# Substitutions in a nanobody modelled against a DnaA C-terminal domain protein

The target was the chromosomal replication initiator DnaA C-terminal domain-containing protein from *Filimonas*.

Target sequence: MANMLKRERGTFPANPDFEMWLVENKGNFALSSVAAVVCEALRVDIKHLRARDKPQWITDARQIYCYMARNLTNASYNEIAMRICRMHPSVISAERNIKDKIAIQDEIIVEKVNIVYSYFRRVEYANA

Starting nanobody, numbered sequentially along the chain: EVQLVESGGGLVQAGGSLRLSCVASGITFNTDYMAWYRQPPGNERDWVATIFFERITYADSVKGRFTVSRDNAKNTLYLQMNSLEPEDTATYYCWDILRDIWGQGTLVTVSS

Predicted complex (target, then binder):
Amino acid sequence: MANMLKRERGTFPANPDFEMWLVENKGNFALSSVAAVVCEALRVDIKHLRARDKPQWITDARQIYCYMARNLTNASYNEIAMRICRMHPSVISAERNIKDKIAIQDEIIVEKVNIVYSYFRRVEYANA
Amino acid sequence: EVQLVESGGGLVQAGGSLRLSCVASGITFNTDYMAWYRQPPGNERDWVATIFFERITYADSVKGRFTVSRDNAKNTLYLQMNSLEPEDTATYYCWDILRDIWGQGTLVTVSS
Repeated sequence: MANMLKRERGTFPANPDFEMWLVENKGNFALSSVAAVVCEALRVDIKHLRARDKPQWITDARQIYCYMARNLTNASYNEIAMRICRMHPSVISAERNIKDKIAIQDEIIVEKVNIVYSYFRRVEYANA
Repeated sequence: EVQLVESGGGLVQAGGSLRLSCVASGITFNTDYMAWYRQPPGNERDWVATIFFERITYADSVKGRFTVSRDNAKNTLYLQMNSLEPEDTATYYCWDILRDIWGQGTLVTVSS
């Protein structure tokens, strides 16, 4: 899987449809909805987003929640942090980390972000 | 506007069963991404079950006793609750997750 993604420059690029979708949907989702979708897509129990000392795949989900929440909701850093029992600097760091990893095409993070995106789009299509 | 209405709650003895319904009204509704939550008296809402298309997941505390089903033709989501325990006493809510719409709830009381 990962080797196939490295075969072509931009095989797993920043998805231009995803980036446009984020801009178009800023403020369109409730914070609770974003948390639920991220957890459903990444197969993480939502209560684990609040826990400390969790494995990397849960930490990835928490950081992706922060990133998606900043892009899809009008919630403040503090509101996003409170939902996961963190302080606002953790959200700032998570947002920056996920943005940076997308920019460098980190295979693991990009794959997870695309899965989350596909879950939003599947539900949107079913509602049409 | 979309509105969710839960029904089927009531008083039941421990070991009994109840079937809750969540009926949507409004222009459009689908049961592809929904949840059941419950709020015990004096406590916060607890997750019960999530429905995502063909996948249904349950909280550990209700696995094997509660079953979710749906009838899209009737815009209805169901929660079949068996082997009820006093700890299941709560107001039960359905949630349209992506629209962030909650019903008003239906009270379930399980007595010893």

None of these binders was made or assayed; all structures and effects on binding are computed predictions.

## 1. Arg55Lys

The first candidate carried Arg55Lys in CDR2. The arginine formed a salt bridge with target Glu40, hydrogen-bonded to that residue's backbone and to Tyr119, and lay against the like-charged Arg43. Against the parent, here the starting design, the variant lost on predicted affinity. It had no reliable pose. Lysine keeps the charge, so the loss may reflect the guanidinium group's hydrogen bonding in this parent.

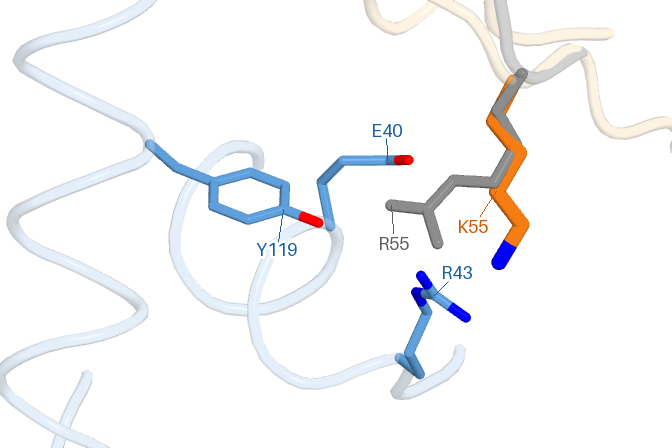
Arg55Lys overlaid on the parent's pose, with the old side chain in gray, the new in orange and target Glu40, Arg43 and Tyr119 in blue. In every panel, a dashed line is a polar contact in that particular model; the text follows the consensus of the predictions, so the two can differ.

## 2. Glu54Ile

Glu54Ile replaced the neighboring CDR2 residue, which formed a salt bridge with target Arg122. The computed outcome was a decline in binding. The model could not place this candidate with confidence, but exchanging a charge partner for a hydrocarbon plausibly accounted for the decline.

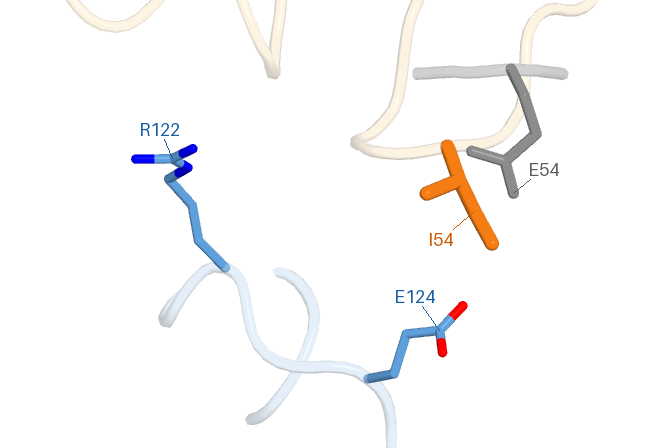
Glu54Ile with target Arg122 and Glu124.

## 3. Phe52His

Phe52His altered a CDR2 ring that rested on target Glu40 and Tyr119. The prediction classed it as strongly affinity-reducing. No dependable pose emerged. Histidine is smaller and more polar, and may have been a poor match for the surface the phenyl ring covered.

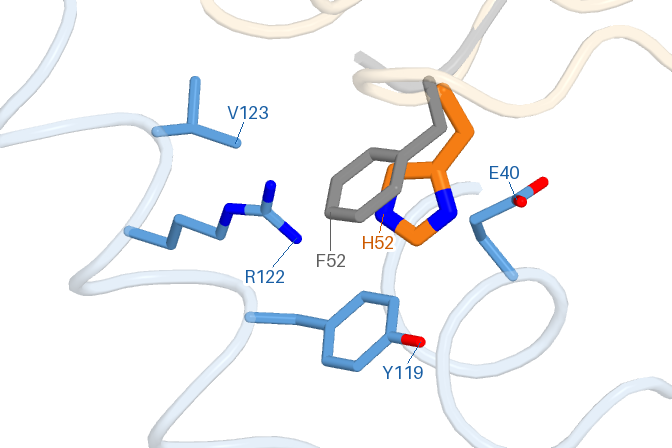
Phe52His overlaid on the parent's pose, with target Glu40, Tyr119, Arg122 and Val123.

## 4. Phe52Tyr

Phe52Tyr added a hydroxyl to the same ring beside target Glu40 and Tyr119. Under this substitution, modelled binding was much worse, and the pose was again uncertain. Aromatic character alone was apparently insufficient; the hydroxyl may have lacked room or a partner.

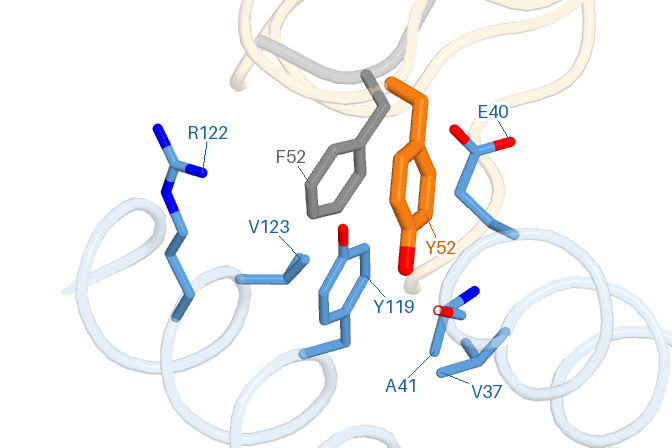
Phe52Tyr overlaid on the parent's pose, with target Val37, Glu40, Tyr119 and Arg122 among the residues drawn.

## 5. Arg55Leu

Arg55Leu put a branched hydrocarbon in place of the arginine that touched target Glu40, Arg43 and Tyr119. According to the model, it likely diminished binding greatly. There was no trustworthy pose to inspect. Leucine could supply none of the polar bonds arginine made in this parent, and probably sat badly between charged target side chains.

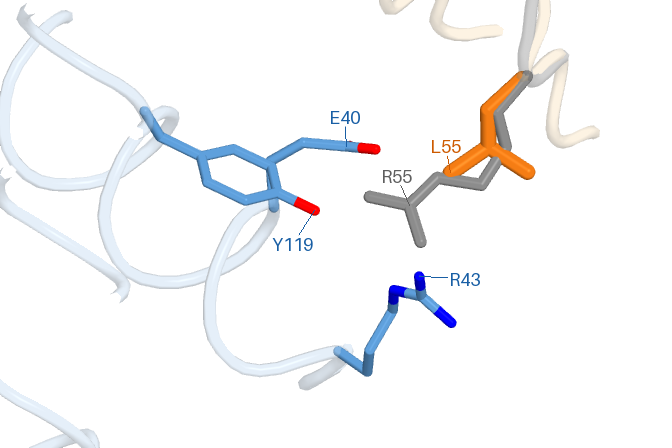
Arg55Leu overlaid on the parent's pose, with target Glu40, Arg43 and Tyr119.

## 6. Tyr33Phe

Tyr33Phe removed a hydroxyl in CDR1. The tyrosine hydrogen-bonded to the backbone of target Ala36 and Val37 and packed against Val37, Glu40 and Val123. The candidate was predicted to beat the parent on binding by a wide margin, and became the new parent.

Phe33 kept the packing without the hydrogen bonds, while binder Trp95 gained contact with target Ser33 and binder Ile97 with target Ala36. Helical backbone groups usually have hydrogen-bond partners already, so burying a hydroxyl there may have cost more than it returned.

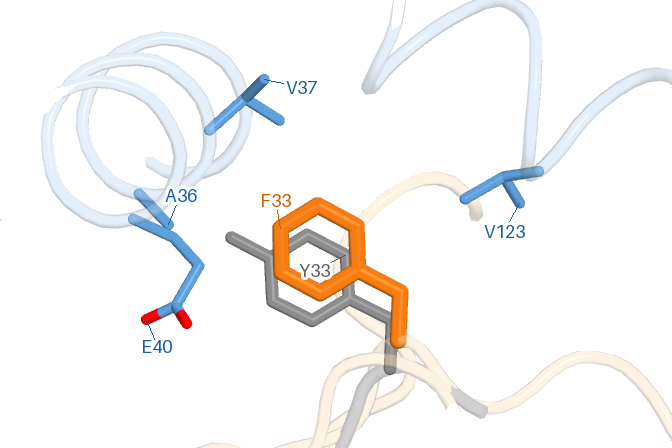
Tyr33Phe with target Ala36, Val37, Glu40 and Val123.

## 7. Phe53Asp

Phe53Asp introduced a charge where a CDR2 ring lay across helical target residues Arg122, Val123 and Ala126. Against the parent, the variant lost heavily on predicted affinity. Asp53 touched Arg122 and formed a salt bridge with it, but left Val123 and Ala126, and binder Phe33 came away from target Val37 and Glu40. The ion pair seemingly could not repay the lost nonpolar coverage.

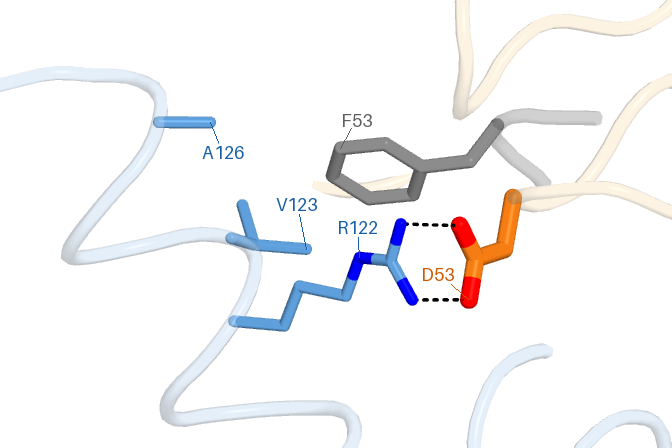
Phe53Asp with target Arg122, Val123 and Ala126.

## 8. Phe53Gln

Phe53Gln placed a neutral amide at the same site over target Arg122, Val123 and Ala126. The computed result was a steep decline in binding. Gln53 touched only Arg122, and binder Phe33 again left target Val37 and Glu40, picking up Ala126. This suggested that the trouble was the missing ring more than aspartate's charge.

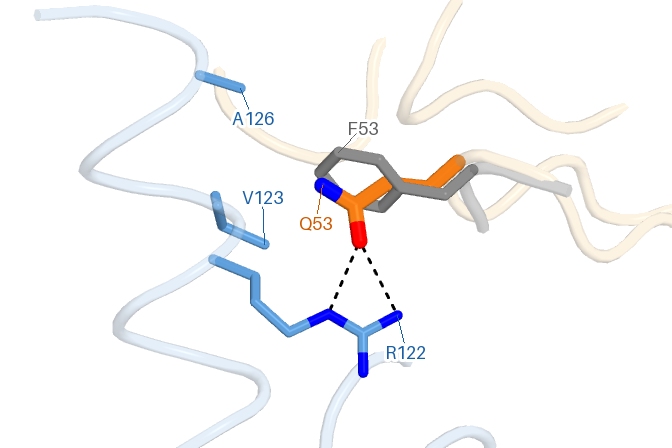
Phe53Gln with target Arg122, Val123 and Ala126.

## 9. Asp32Leu

Asp32Leu changed a CDR1 residue that had no consistent contact with the target. The prediction classed it as affinity-enhancing, and it was carried forward alongside Phe33.

Leu32 only grazed target Ala126. However, binder Phe33 now reached target Tyr119 and binder Thr57 hydrogen-bonded to target Glu40, although binder Ile97 lost target Ala36. The benefit may have been indirect, from removing a charge beside a nonpolar patch and letting the loops settle differently.

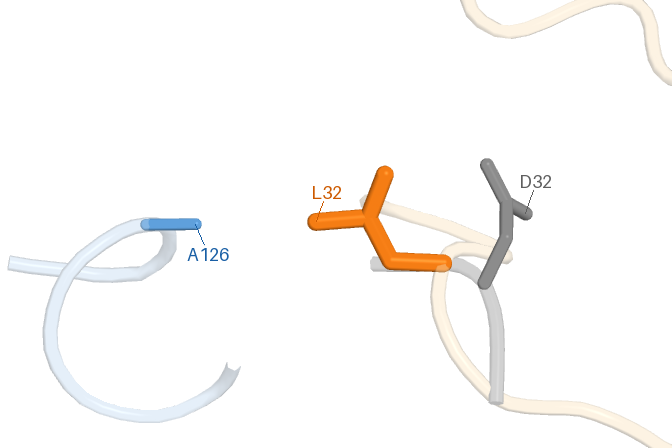
Asp32Leu with target Ala126.

## 10. Phe53Leu

Phe53Leu kept a hydrophobic side chain where the ring covered target Arg122, Val123 and Ala126. With this substitution, predicted binding was far worse. Like aspartate and glutamine, leucine reached only Arg122. Binder Leu32 settled on target Ala126, but binder Phe33 lost target Tyr119. The site appeared to need the breadth of a flat ring as well as hydrophobicity.

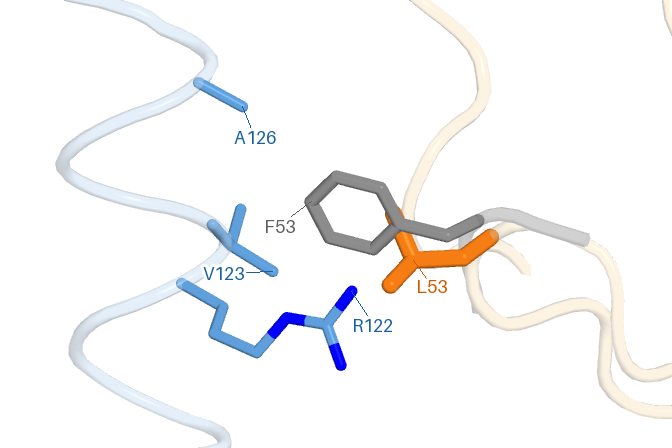
Phe53Leu with target Arg122, Val123 and Ala126.

## 11. Phe33Tyr

Phe33Tyr restored the hydroxyl to a ring now touching target Val37, Glu40, Tyr119 and Val123. The model indicated that it likely weakened binding sharply. Tyr33 regained a hydrogen bond to the backbone of target Ala36 but lost Tyr119, and binder Thr50 and Thr57 both let go of target Glu40. The preference for phenylalanine thus held with either residue at binder position 32, supporting the idea that this spot disfavors a buried hydroxyl.

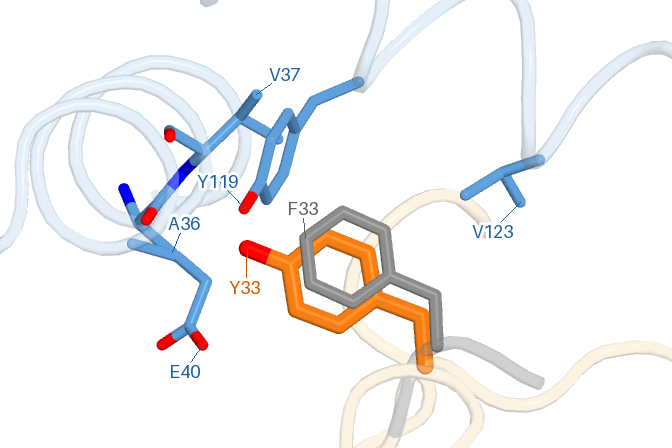
Phe33Tyr with target Ala36, Val37, Glu40, Tyr119 and Val123.

## 12. Phe52Ser

Phe52Ser removed a ring that, in this parent, lay against target Tyr119 and Arg122. In the model, the candidate likely lost to the parent on binding. Ser52 touched and hydrogen-bonded to target Glu40, which binder Thr50 and Thr57 released, while binder Phe53 shifted from target Ala126 to Tyr119. The new polar bond probably made up only part of the ring's packing.

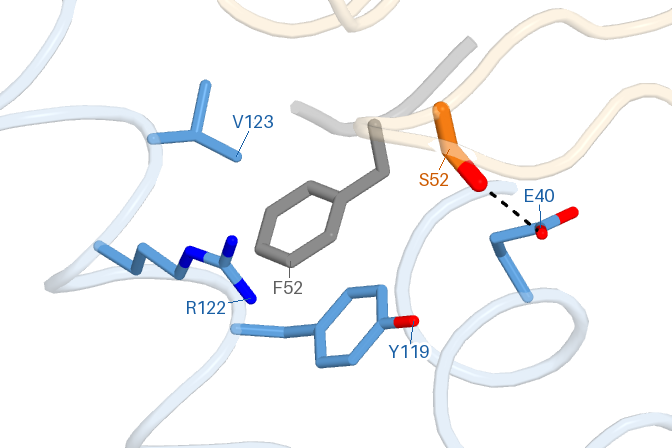
Phe52Ser with target Glu40, Tyr119, Arg122 and Val123.

## 13. Arg55Ser

Arg55Ser shortened the CDR2 arginine, which still paired with target Glu40 and leaned on Arg43 but no longer made its earlier hydrogen bonds. The variant roughly tied with the parent on predicted affinity and was not kept.

Ser55 made no lasting target contact, so the salt bridge appeared dispensable here, perhaps because repulsion from target Arg43 offset it. Lysine and leucine had been tried in the starting design, where arginine did more, so the differing outcomes may reflect the parent as much as the side chain.

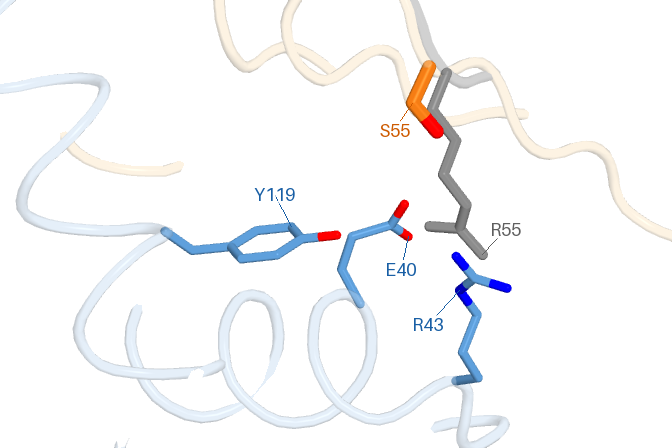
Arg55Ser with target Glu40, Arg43 and Tyr119.

## 14. Leu98Tyr

Leu98Tyr enlarged a CDR3 side chain nestled against target Phe29, Phe120 and Val123. The computed outcome was a drop in binding. Tyr98 kept Phe29 and Val123 but exchanged Phe120 for Glu124. Binder Arg99 gained a hydrogen bond to target Asn127, while binder Phe33 lost target Tyr119 and binder Thr50 and Thr57 lost target Glu40. The longer, more polar residue probably fitted this hydrophobic cluster less well and nudged the rest of the interface.

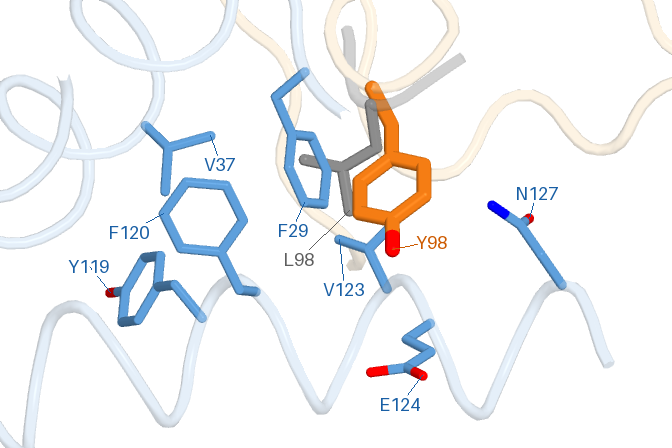
Leu98Tyr with target Phe29, Phe120, Val123 and Glu124 among the residues drawn.

## 15. Asn30Ile

Asn30Ile replaced a CDR1 amide that hydrogen-bonded to target Asn127. The prediction classed it as essentially affinity-neutral, and the parent was retained. Ile30 merely brushed Asn127. A hydrogen bond near the target's C terminus may have been worth little when water could serve instead.

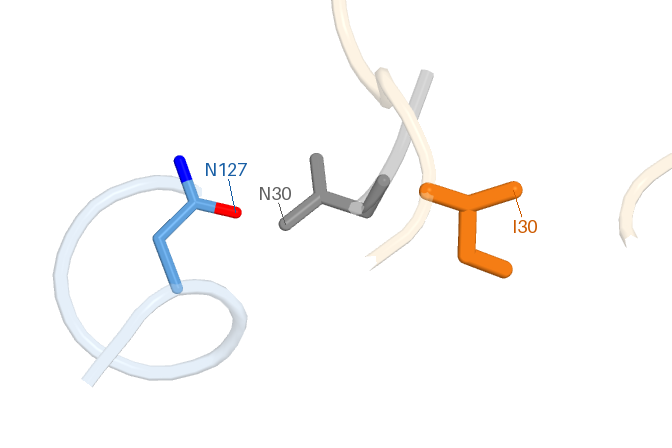
Asn30Ile with target Asn127.

## 16. Arg99Lys

Arg99Lys exchanged basic residues in CDR3, where the arginine made only glancing contact with target Asn127. Under this substitution, modelled binding was about the same, and the parent stayed. Lys99 had no persistent target contact, consistent with a peripheral position that contributed little.

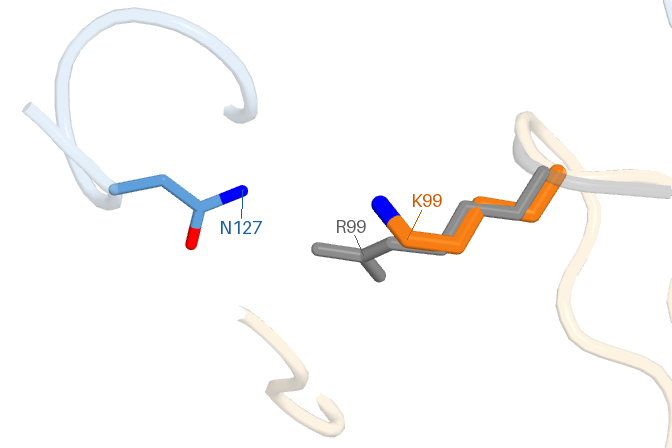
Arg99Lys with target Asn127.

## 17. Phe52Met

Phe52Met put a flexible hydrophobic chain in place of the ring against target Tyr119 and Arg122. By the model's account, it likely reduced binding severely. Met52 touched target Ala36, Val37, Glu40 and Tyr119, while binder Phe33 and Thr50 lost target Glu40 and binder Phe53 moved from target Ala126 to Tyr119. Every replacement at position 52 fell short, which suggested a need for the rigid, unsubstituted phenyl ring. The contacts did not explain why methionine fared worse than serine.

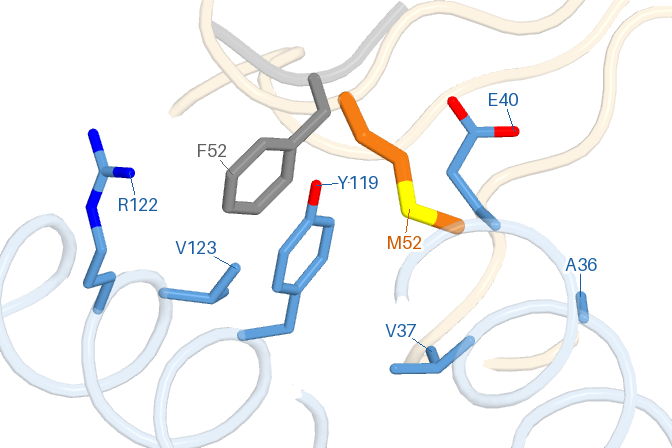
Phe52Met with target Ala36, Val37, Glu40 and Tyr119 among the residues drawn.

## 18. Thr50Ser

Thr50Ser removed a methyl group from a CDR2 residue resting against target Glu40. The candidate was predicted to beat the parent on binding, and was kept.

Ser50 itself made no regular target contact. Binder Phe52 moved from target Tyr119 and Arg122 onto Ala36 and Val37, binder Leu32 gained target Val123, and binder Phe33 lost target Glu40. The smaller side chain may have made room for the rings to settle on a more nonpolar surface.

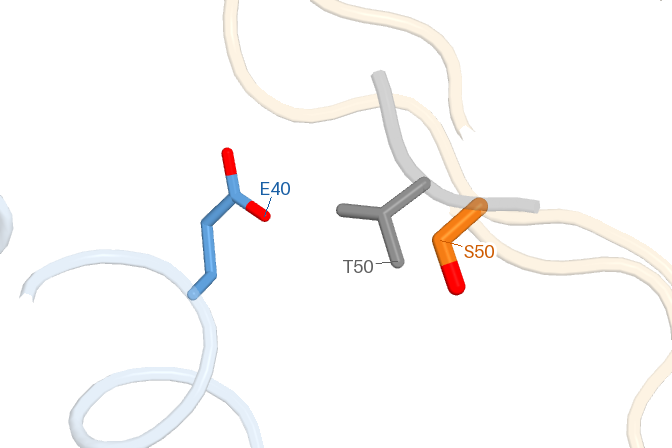
Thr50Ser with target Glu40.

## The final design

The best design combined Asp32Leu, Tyr33Phe and Thr50Ser. Its interface was modelled with confidence, and it was predicted to bind far better than the starting nanobody.

Final sequence: EVQLVESGGGLVQAGGSLRLSCVASGITFNTLFMAWYRQPPGNERDWVASIFFERITYADSVKGRFTVSRDNAKNTLYLQMNSLEPEDTATYYCWDILRDIWGQGTLVTVSS

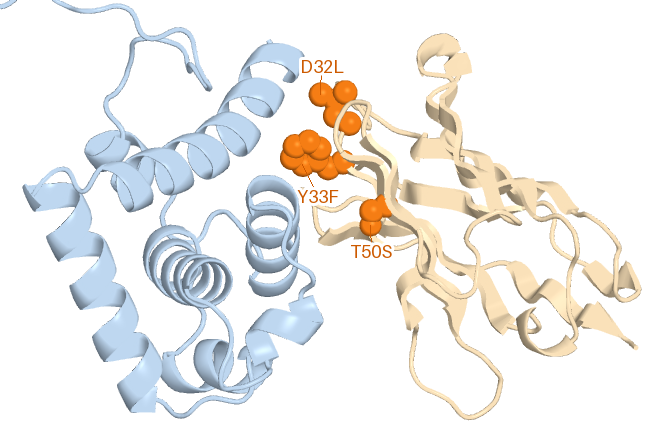
The final complex, with the target in pale blue, the binder in pale orange and the side chains that differ from the start as orange spheres.

## What the predictions favored

The predictions favored nonpolar coverage of the helical surface formed by target Ala36, Val37, Tyr119 and Val123. Phenylalanine was preferred at binder positions 33, 52 and 53. In the final design, Phe33 covered target Val37, Tyr119 and Val123; Phe52 covered Ala36, Val37 and Glu40; and Phe53 covered Tyr119, Arg122 and Val123. Around these rings, the binder did better with leucine than aspartate at 32, and with serine than threonine at 50.

In CDR3, leucine at 98 suited target Phe29, Phe120 and Val123 better than tyrosine did. Binder Trp95, Ile97 and Asp100 met the patch around target Ala30, Ser32, Ser33 and Ala36, but were never varied.

Polar positions mattered less consistently. Binder positions 30 and 99 tolerated the substitutions tried. Arg55 was sensitive in the starting design but later tolerated serine. Glutamate was preferred to isoleucine at 54, although its salt bridge was absent from the final interface.

The predictions argued against adding a hydroxyl to ring 33 or 52, replacing ring 52 or 53 with an aliphatic or polar side chain, and giving up nonpolar packing for a new hydrogen bond or salt bridge.